# Designing a nanobody against acetaldehyde dehydrogenase

A phenylalanine in a surface loop is the landmark of this site on acetaldehyde dehydrogenase from Pseudomonadota. Our binder is a nanobody (VHH) modelled with its side chains gathered around that ring. All structures and binding effects here are computed predictions, not measurements.

Target sequence: MIERVIATEAACALIERLRQQHGKIFFYQSHGCCEGSVPMCFAEGEMGLNSEDVQLGAIGGVPFYASRGQSDYLQGLQLTIDVVPGDGGTFSLEEGSGQHFVARLRLWTDDEARALQAQQAG

Starting nanobody: QLQLVESGGGLVQAGGSLRLSCTASGSAIRMGWFRQGPGKEREFVAVITIITGRTYYVDSVKGRFTISRDNAKNTLYLQMNSLKSEDTAVYYCAALSRGGSGLQFYWGKGTRVTVSS

A model of the two together, with the target as the first chain:
């Protein structure tokens, strides 16, 4: 099974801390190209999801969404969610904690691209 | 194209108070303030989530700054009390909003706050 979005151990640790602090949480990838698109974390109820939003997967047991347009833009890439020191410059839930989520992008290998197409063709 | 207009910056003595305002041209999910001091990187100050009313602050301003919003006027406030010289910065209103192309972040042009000893 090819996962469109995965997380490092460090990101999973921060996710667990945020879940304990805030209860149910989710991620939403902002619209944009390259470094202009960032993962943002929300507590349940802080932002509504609509029919144009799609789930790319789950990280640390937490659902990860994007708009349909952003999902289409990212379909050639795997996202790895990591954490780095400092403020992210967004209003994500971890803001002010001393570290923030980032997305690292990687092109699929040929084998992965074929497997992903088979998953989506159903 | 959410537009944010800040006001209320100025020169104030240490220990004094200022209130910053930010008027938004449209709706937002979260609104808040960042600041950039001389020779420093921009840092988070405070945020309010519009639907829930929840607020979050950086530790260095807790107990001294209060973020609030007038929903009817679509205006965000930052009440800054017990100001210190280290609070000297350009303060930027910022908002997270959902536009036609998805979730986007918007910045105001900033308003300068100078705290003199």

Numbering runs sequentially along each chain and follows no antibody scheme. The landmark is target Phe91, surrounded by the binder's Arg30, Phe34, Phe44, Val47, Ala94 and Phe105. The site also offers nonpolar surface at Tyr28, Met40, Phe42 and Met47, and negative charge at Glu46 and Asp53.

Every mutation is in the binder. Each mutant is compared with its parent, the best design so far, and only an improvement replaces that parent.

## R98F

Binder Arg98 lies against target Tyr28 and forms a salt bridge with Asp53, both on strands. This mutation substitutes an uncharged aromatic ring.

Predicted affinity is far lower, and the mutant cannot be placed reliably on the target. Losing the salt bridge is a plausible cause, although there are no dependable new contacts to inspect.

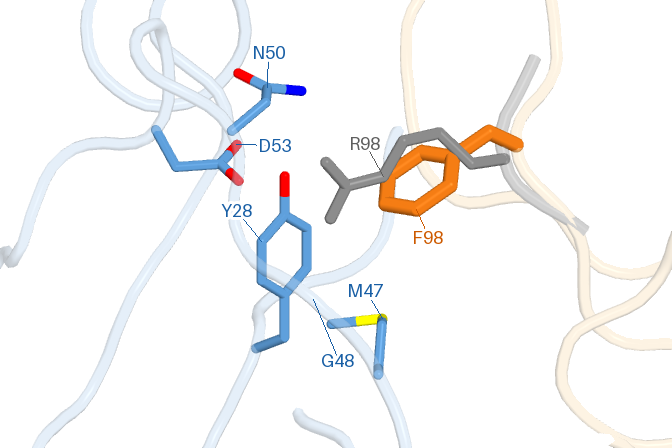
R98F near target Tyr28, Met47 and Asp53, with the old side chain in gray, the new one in orange and target residues in blue. Only one of the repeated predictions is pictured each time, with dashes for its possible hydrogen bonds; only those that persist from model to model count as bonds in the text.

## I51L

Binder Ile51 only grazes Gly45 and Glu46 in a target loop. Leucine keeps its size and moves the branch point.

Predicted affinity is essentially unchanged. Leucine makes the same glancing contact, so the shape of this side chain probably matters little.

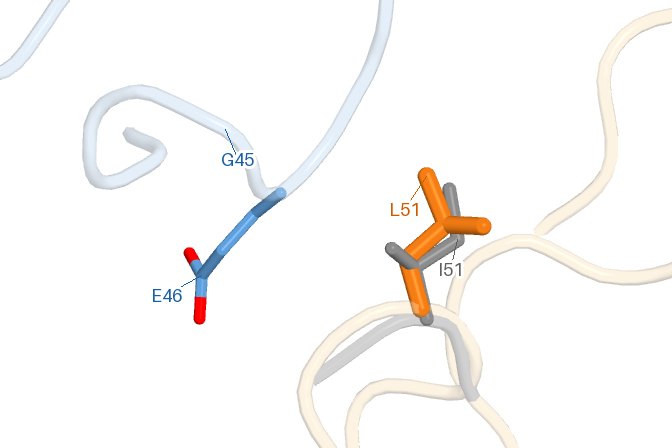
I51L beside target Gly45 and Glu46.

## L103Q

Binder Leu103 rests on target Tyr28, Phe42 and Met47, and its backbone hydrogen-bonds to that of His31. Glutamine introduces a polar amide.

The mutant has much lower predicted affinity and no trustworthy binding geometry. An amide is costly to remove from water, and this largely nonpolar patch probably offers little in return.

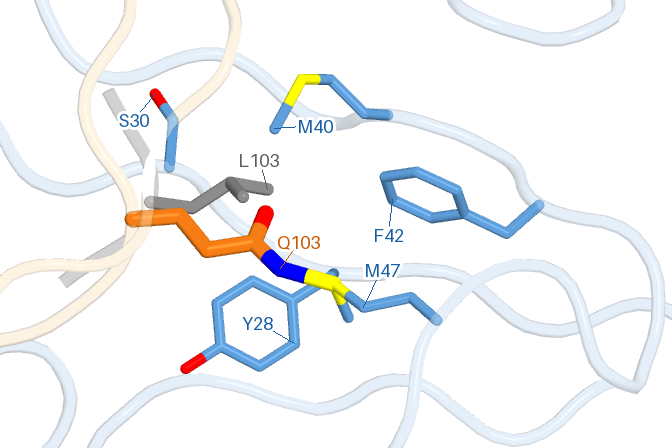
L103Q with target Tyr28, Met40, Phe42 and Met47.

## S101D

Binder Ser101 touches target His31 and hydrogen-bonds to it through the backbone. Aspartate adds a negative charge.

There is no appreciable shift in predicted affinity, so the starting design remains the parent. Asp101 keeps the old contacts and adds hydrogen bonds to target His31 and Ser67, while binder Arg98 loses its packing against Tyr28. That loss, or the cost of desolvating a carboxylate, may cancel the gain.

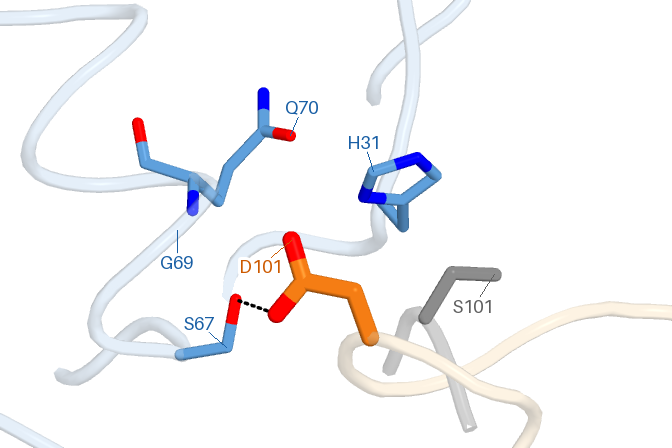
S101D with target His31, Ser67, Gly69 and Gln70.

## G102R

Binder Gly102, which has no side chain, scarcely reaches target His31. Here it becomes a long, positively charged arginine.

Predicted affinity is higher, and G102R is carried forward. Arg102 now lies against His31, while binder Ser101 gives up its contacts there. The longer side chain may cover the histidine better, and replacing glycine may also stiffen the binder's loop.

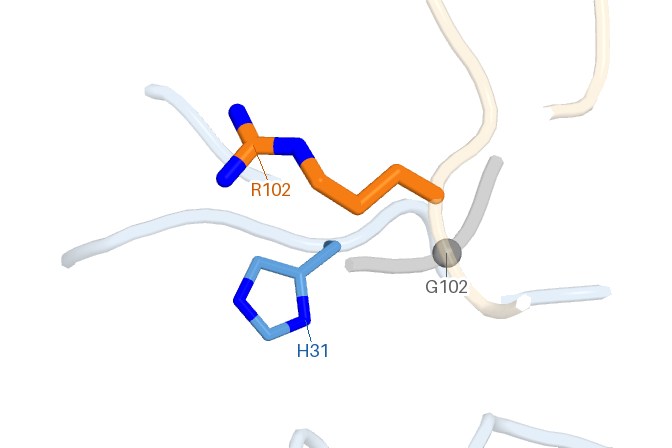
G102R next to target His31.

## R98F again

In the new parent, binder Arg98 packs against and hydrogen-bonds to target Tyr28, bonds to the Gly48 backbone and pairs with Asp53. Phenylalanine takes its place.

Once more, predicted affinity is far lower. No reliable arrangement of the complex emerges, which is consistent with a ring that can replace none of arginine's polar interactions.

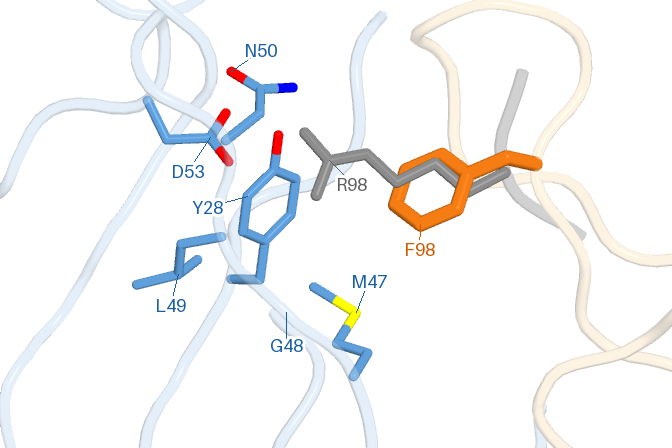
R98F with target Tyr28, Met47, Gly48 and Asp53.

## R98N

Asparagine now replaces the same arginine, the binder's link to target Tyr28, Gly48 and Asp53. It can donate hydrogen bonds, but is shorter and neutral.

This too lowers predicted affinity sharply. Asn98 makes no lasting contact with the target, and binder Tyr56 loses its hydrogen bond to Glu46 and its packing against Leu93. Polarity alone seems insufficient: the position probably needs reach, positive charge or both.

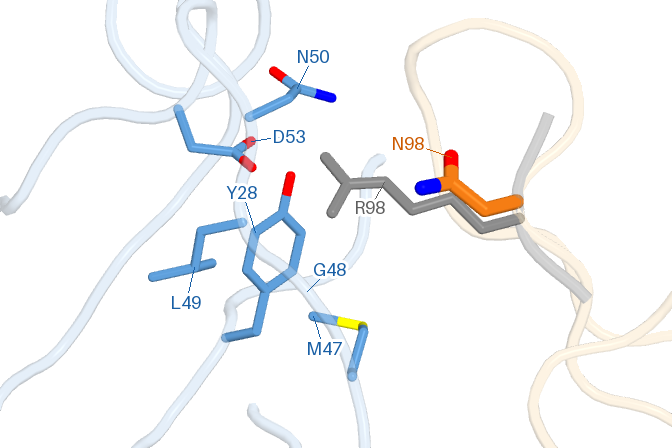
R98N with target Tyr28, Gly48, Asn50 and Asp53.

## R30L

Binder Arg30 lies against target Phe42 and Phe91, forms a salt bridge with Glu46 and hydrogen-bonds to the Phe91 backbone. Leucine offers a purely hydrocarbon side chain.

The result is far lower predicted affinity. Leu30 still touches both rings, but the polar bonds disappear, as does binder Thr49's hydrogen bond to Glu46. New contacts elsewhere, including a salt bridge from binder Arg54 to Glu46, do not compensate. The charged tip at position 30 therefore appears important.

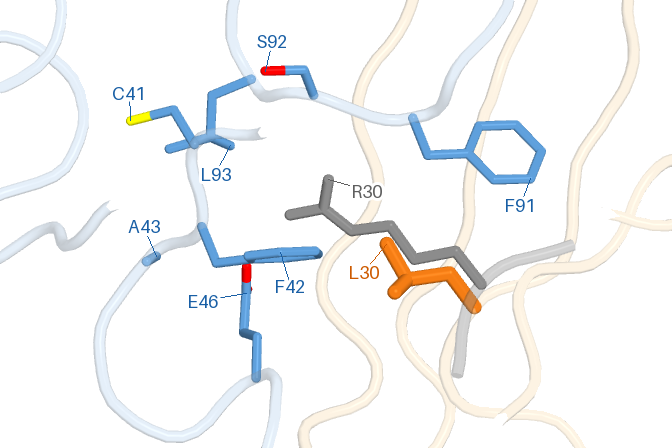
R30L among target Phe42, Glu46 and Phe91.

## L103Y

Binder Leu103, still seated on target Tyr28, Phe42 and Met47, becomes tyrosine, an aromatic residue with a hydroxyl group.

Predicted affinity is much lower than the parent's. Tyr103 keeps Tyr28 and Met47 but trades Phe42 for Met40. Elsewhere, binder Ile29, Arg98 and Phe105 lose packing against target Met47, Tyr28 and Gly89, respectively. Accommodating the hydroxyl-tipped ring may disturb the wider interface.

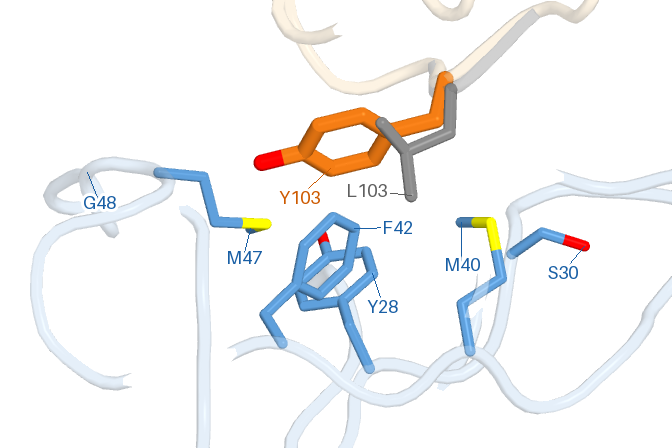
L103Y with target Tyr28, Met40, Phe42 and Met47.

## R30K

We return to binder Arg30, which contacts target Phe42, Glu46 and Phe91. Lysine keeps the positive charge but carries it on a compact amino group.

This mutant has higher predicted affinity, and R30K joins G102R in the parent. Lys30 preserves the ring contacts, the salt bridge and the backbone hydrogen bond, and also packs against Glu46, although binder Tyr56 loses its hydrogen bond to that residue. Read alongside R30L, this suggests that the position needs a positive charge and fits the slimmer one better.

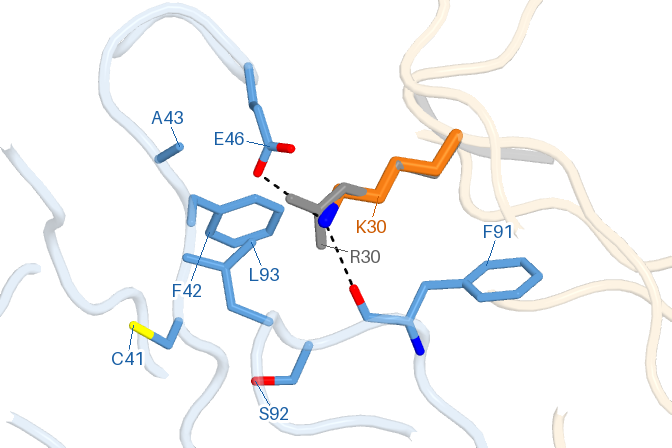
R30K among target Phe42, Glu46 and Phe91.

## R98F revisited

Binder Arg98 still engages target Tyr28, Gly48 and Asp53 in this parent, and is again changed to phenylalanine.

Predicted affinity is lower, though less drastically than before. This time Phe98 settles against target Met47. That nonpolar contact apparently cannot repay the lost salt bridge and hydrogen bonds, and the milder penalty shows how a mutation's effect can depend on its background.

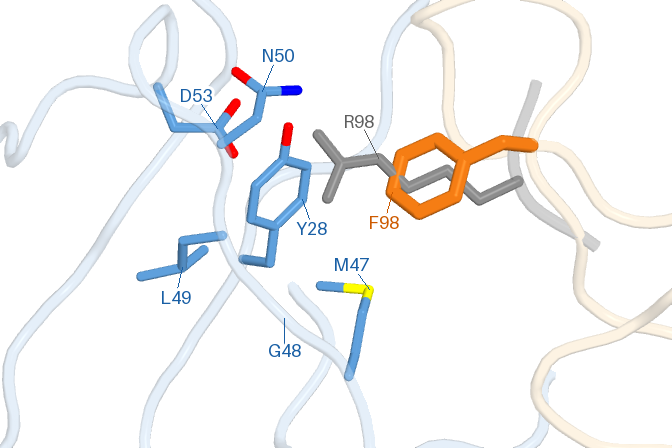
R98F beside target Tyr28, Met47, Gly48 and Asp53.

## R102Y

Binder Arg102 leans on target His31. Tyrosine exchanges its charged chain for a neutral ring.

Predicted affinity stays about level, so arginine is retained. Tyr102 also lies against His31, suggesting that the advantage over glycine comes from having a substantial side chain more than from charge.

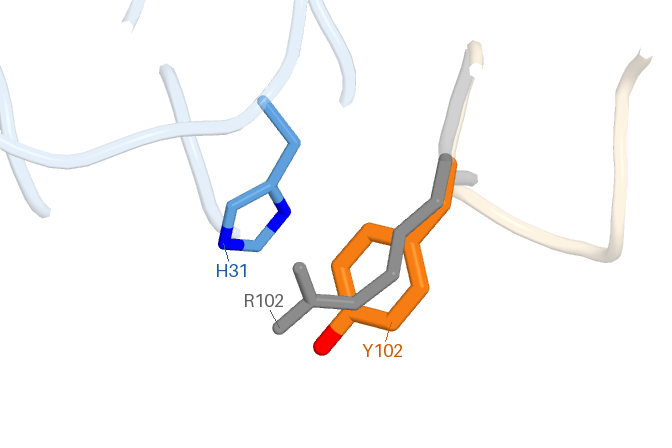
R102Y next to target His31.

## L103F

In the current parent, binder Leu103 touches target Tyr28 and Phe42. Phenylalanine is larger but also nonpolar.

Mutant and parent have similar predicted affinity, and leucine stays. Phe103 keeps those contacts and adds target Ser30, Met40 and Met47, with no evident benefit. Since this ring is tolerated, the trouble with glutamine and tyrosine is probably their polar groups. The comparison is imperfect, however, because the parents differ.

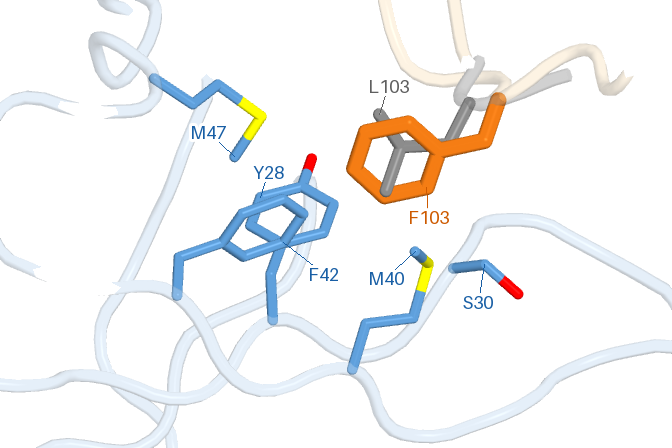
L103F with target Tyr28, Ser30, Met40, Phe42 and Met47.

## T49K

Binder Thr49 touches and hydrogen-bonds to target Glu46. Lysine brings a positive charge toward that carboxylate.

Predicted affinity comes out lower, even though Lys49 packs against Glu46 and forms a salt bridge with it. The contacts alone do not explain this. Binder Lys30 already pairs with Glu46, so another long cation may bring crowding or repulsion.

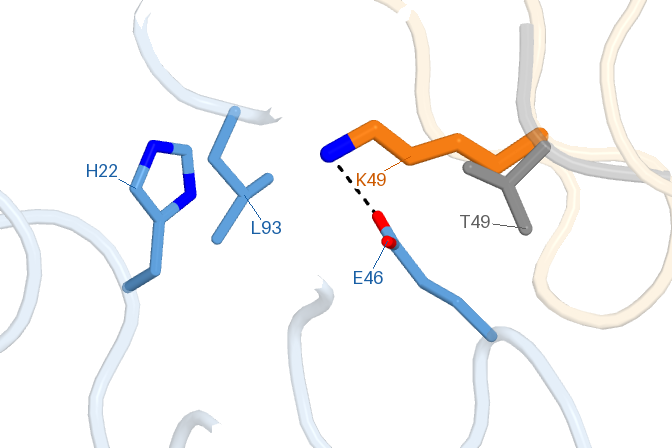
T49K with target His22, Glu46 and Leu93.

## I51N

Binder Ile51, still just brushing target Gly45 and Glu46, becomes the polar asparagine.

The mutation makes little difference to predicted affinity and is not kept. Asn51 hydrogen-bonds to the Gly45 backbone and rests against Glu46. At the rim of an interface, such a bond may simply replace one made with water.

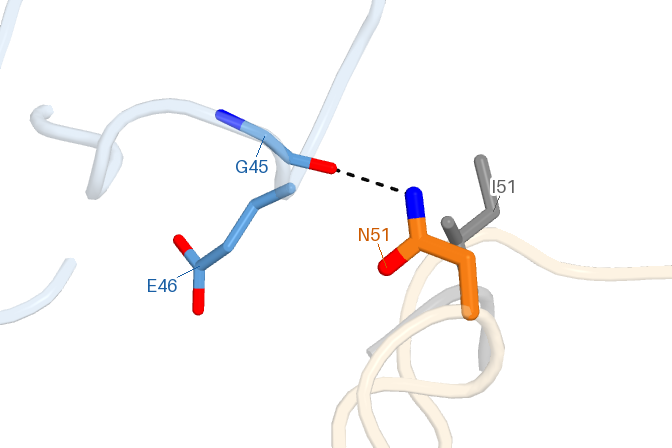
I51N beside target Gly45 and Glu46.

## T49A

Binder Thr49, with its packing and hydrogen bond to target Glu46, is trimmed to alanine.

Predicted affinity is higher, and the mutation is kept. Ala49 still touches Glu46 without the hydrogen bond. Binder Thr52 now packs against target Gly45 and Glu46, and binder Tyr56 regains its hydrogen bond to Glu46. A small residue probably lets these neighbours close in, which also fits the penalty for the much longer lysine.

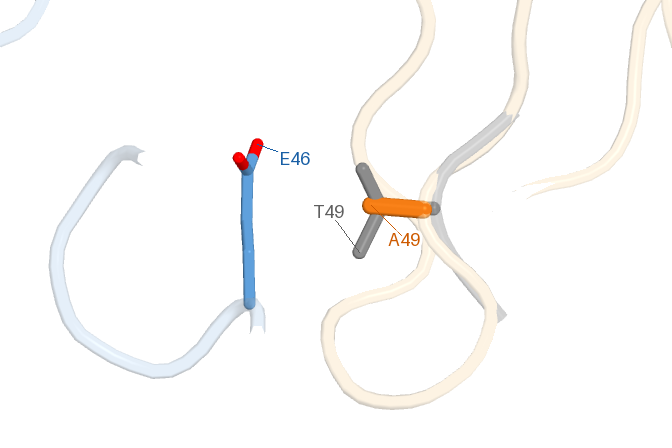
T49A next to target Glu46.

## The resulting design

The best design overall is R30K+T49A+G102R. Its predicted affinity is far higher than that of the starting nanobody, and its interface is modelled with confidence.

Final nanobody: QLQLVESGGGLVQAGGSLRLSCTASGSAIKMGWFRQGPGKEREFVAVIAIITGRTYYVDSVKGRFTISRDNAKNTLYLQMNSLKSEDTAVYYCAALSRGGSRLQFYWGKGTRVTVSS

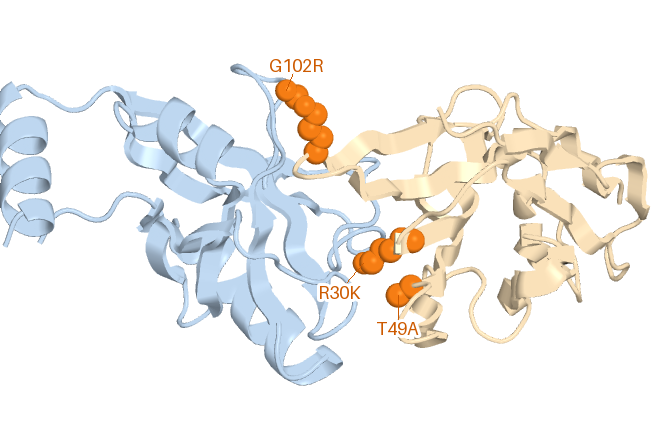
The whole final complex, with the target in pale blue, the binder in pale orange and the side chains of R30K+T49A+G102R as orange spheres.

## What this target wants from a binder

The predictions favor a nonpolar cradle for target Phe91, flanked by well-placed positive charges. Binder Phe34, Phe44, Val47, Ala94 and Phe105 form the cradle, although their importance is inferred from contacts alone. Position 30 does best with lysine, which lies against target Phe42 and Phe91 while pairing with Glu46. Position 98 favors arginine, which reaches target Tyr28, Gly48 and Asp53.

Binder position 103 calls for a nonpolar side chain, either leucine or phenylalanine, on the patch around target Tyr28. Position 102 benefits from a large residue, such as arginine or tyrosine, against target His31. Position 49 does best with a small alanine, while 51 and 101 tolerate the substitutions tried.

The models argue against neutral replacements at 30 or 98, polar groups at 103 and a long cation at 49. They also caution against adding hydrogen bonds or salt bridges for their own sake: an extra bond can leave predicted affinity level or lower, and giving one up can raise it when neighbouring residues gain contacts.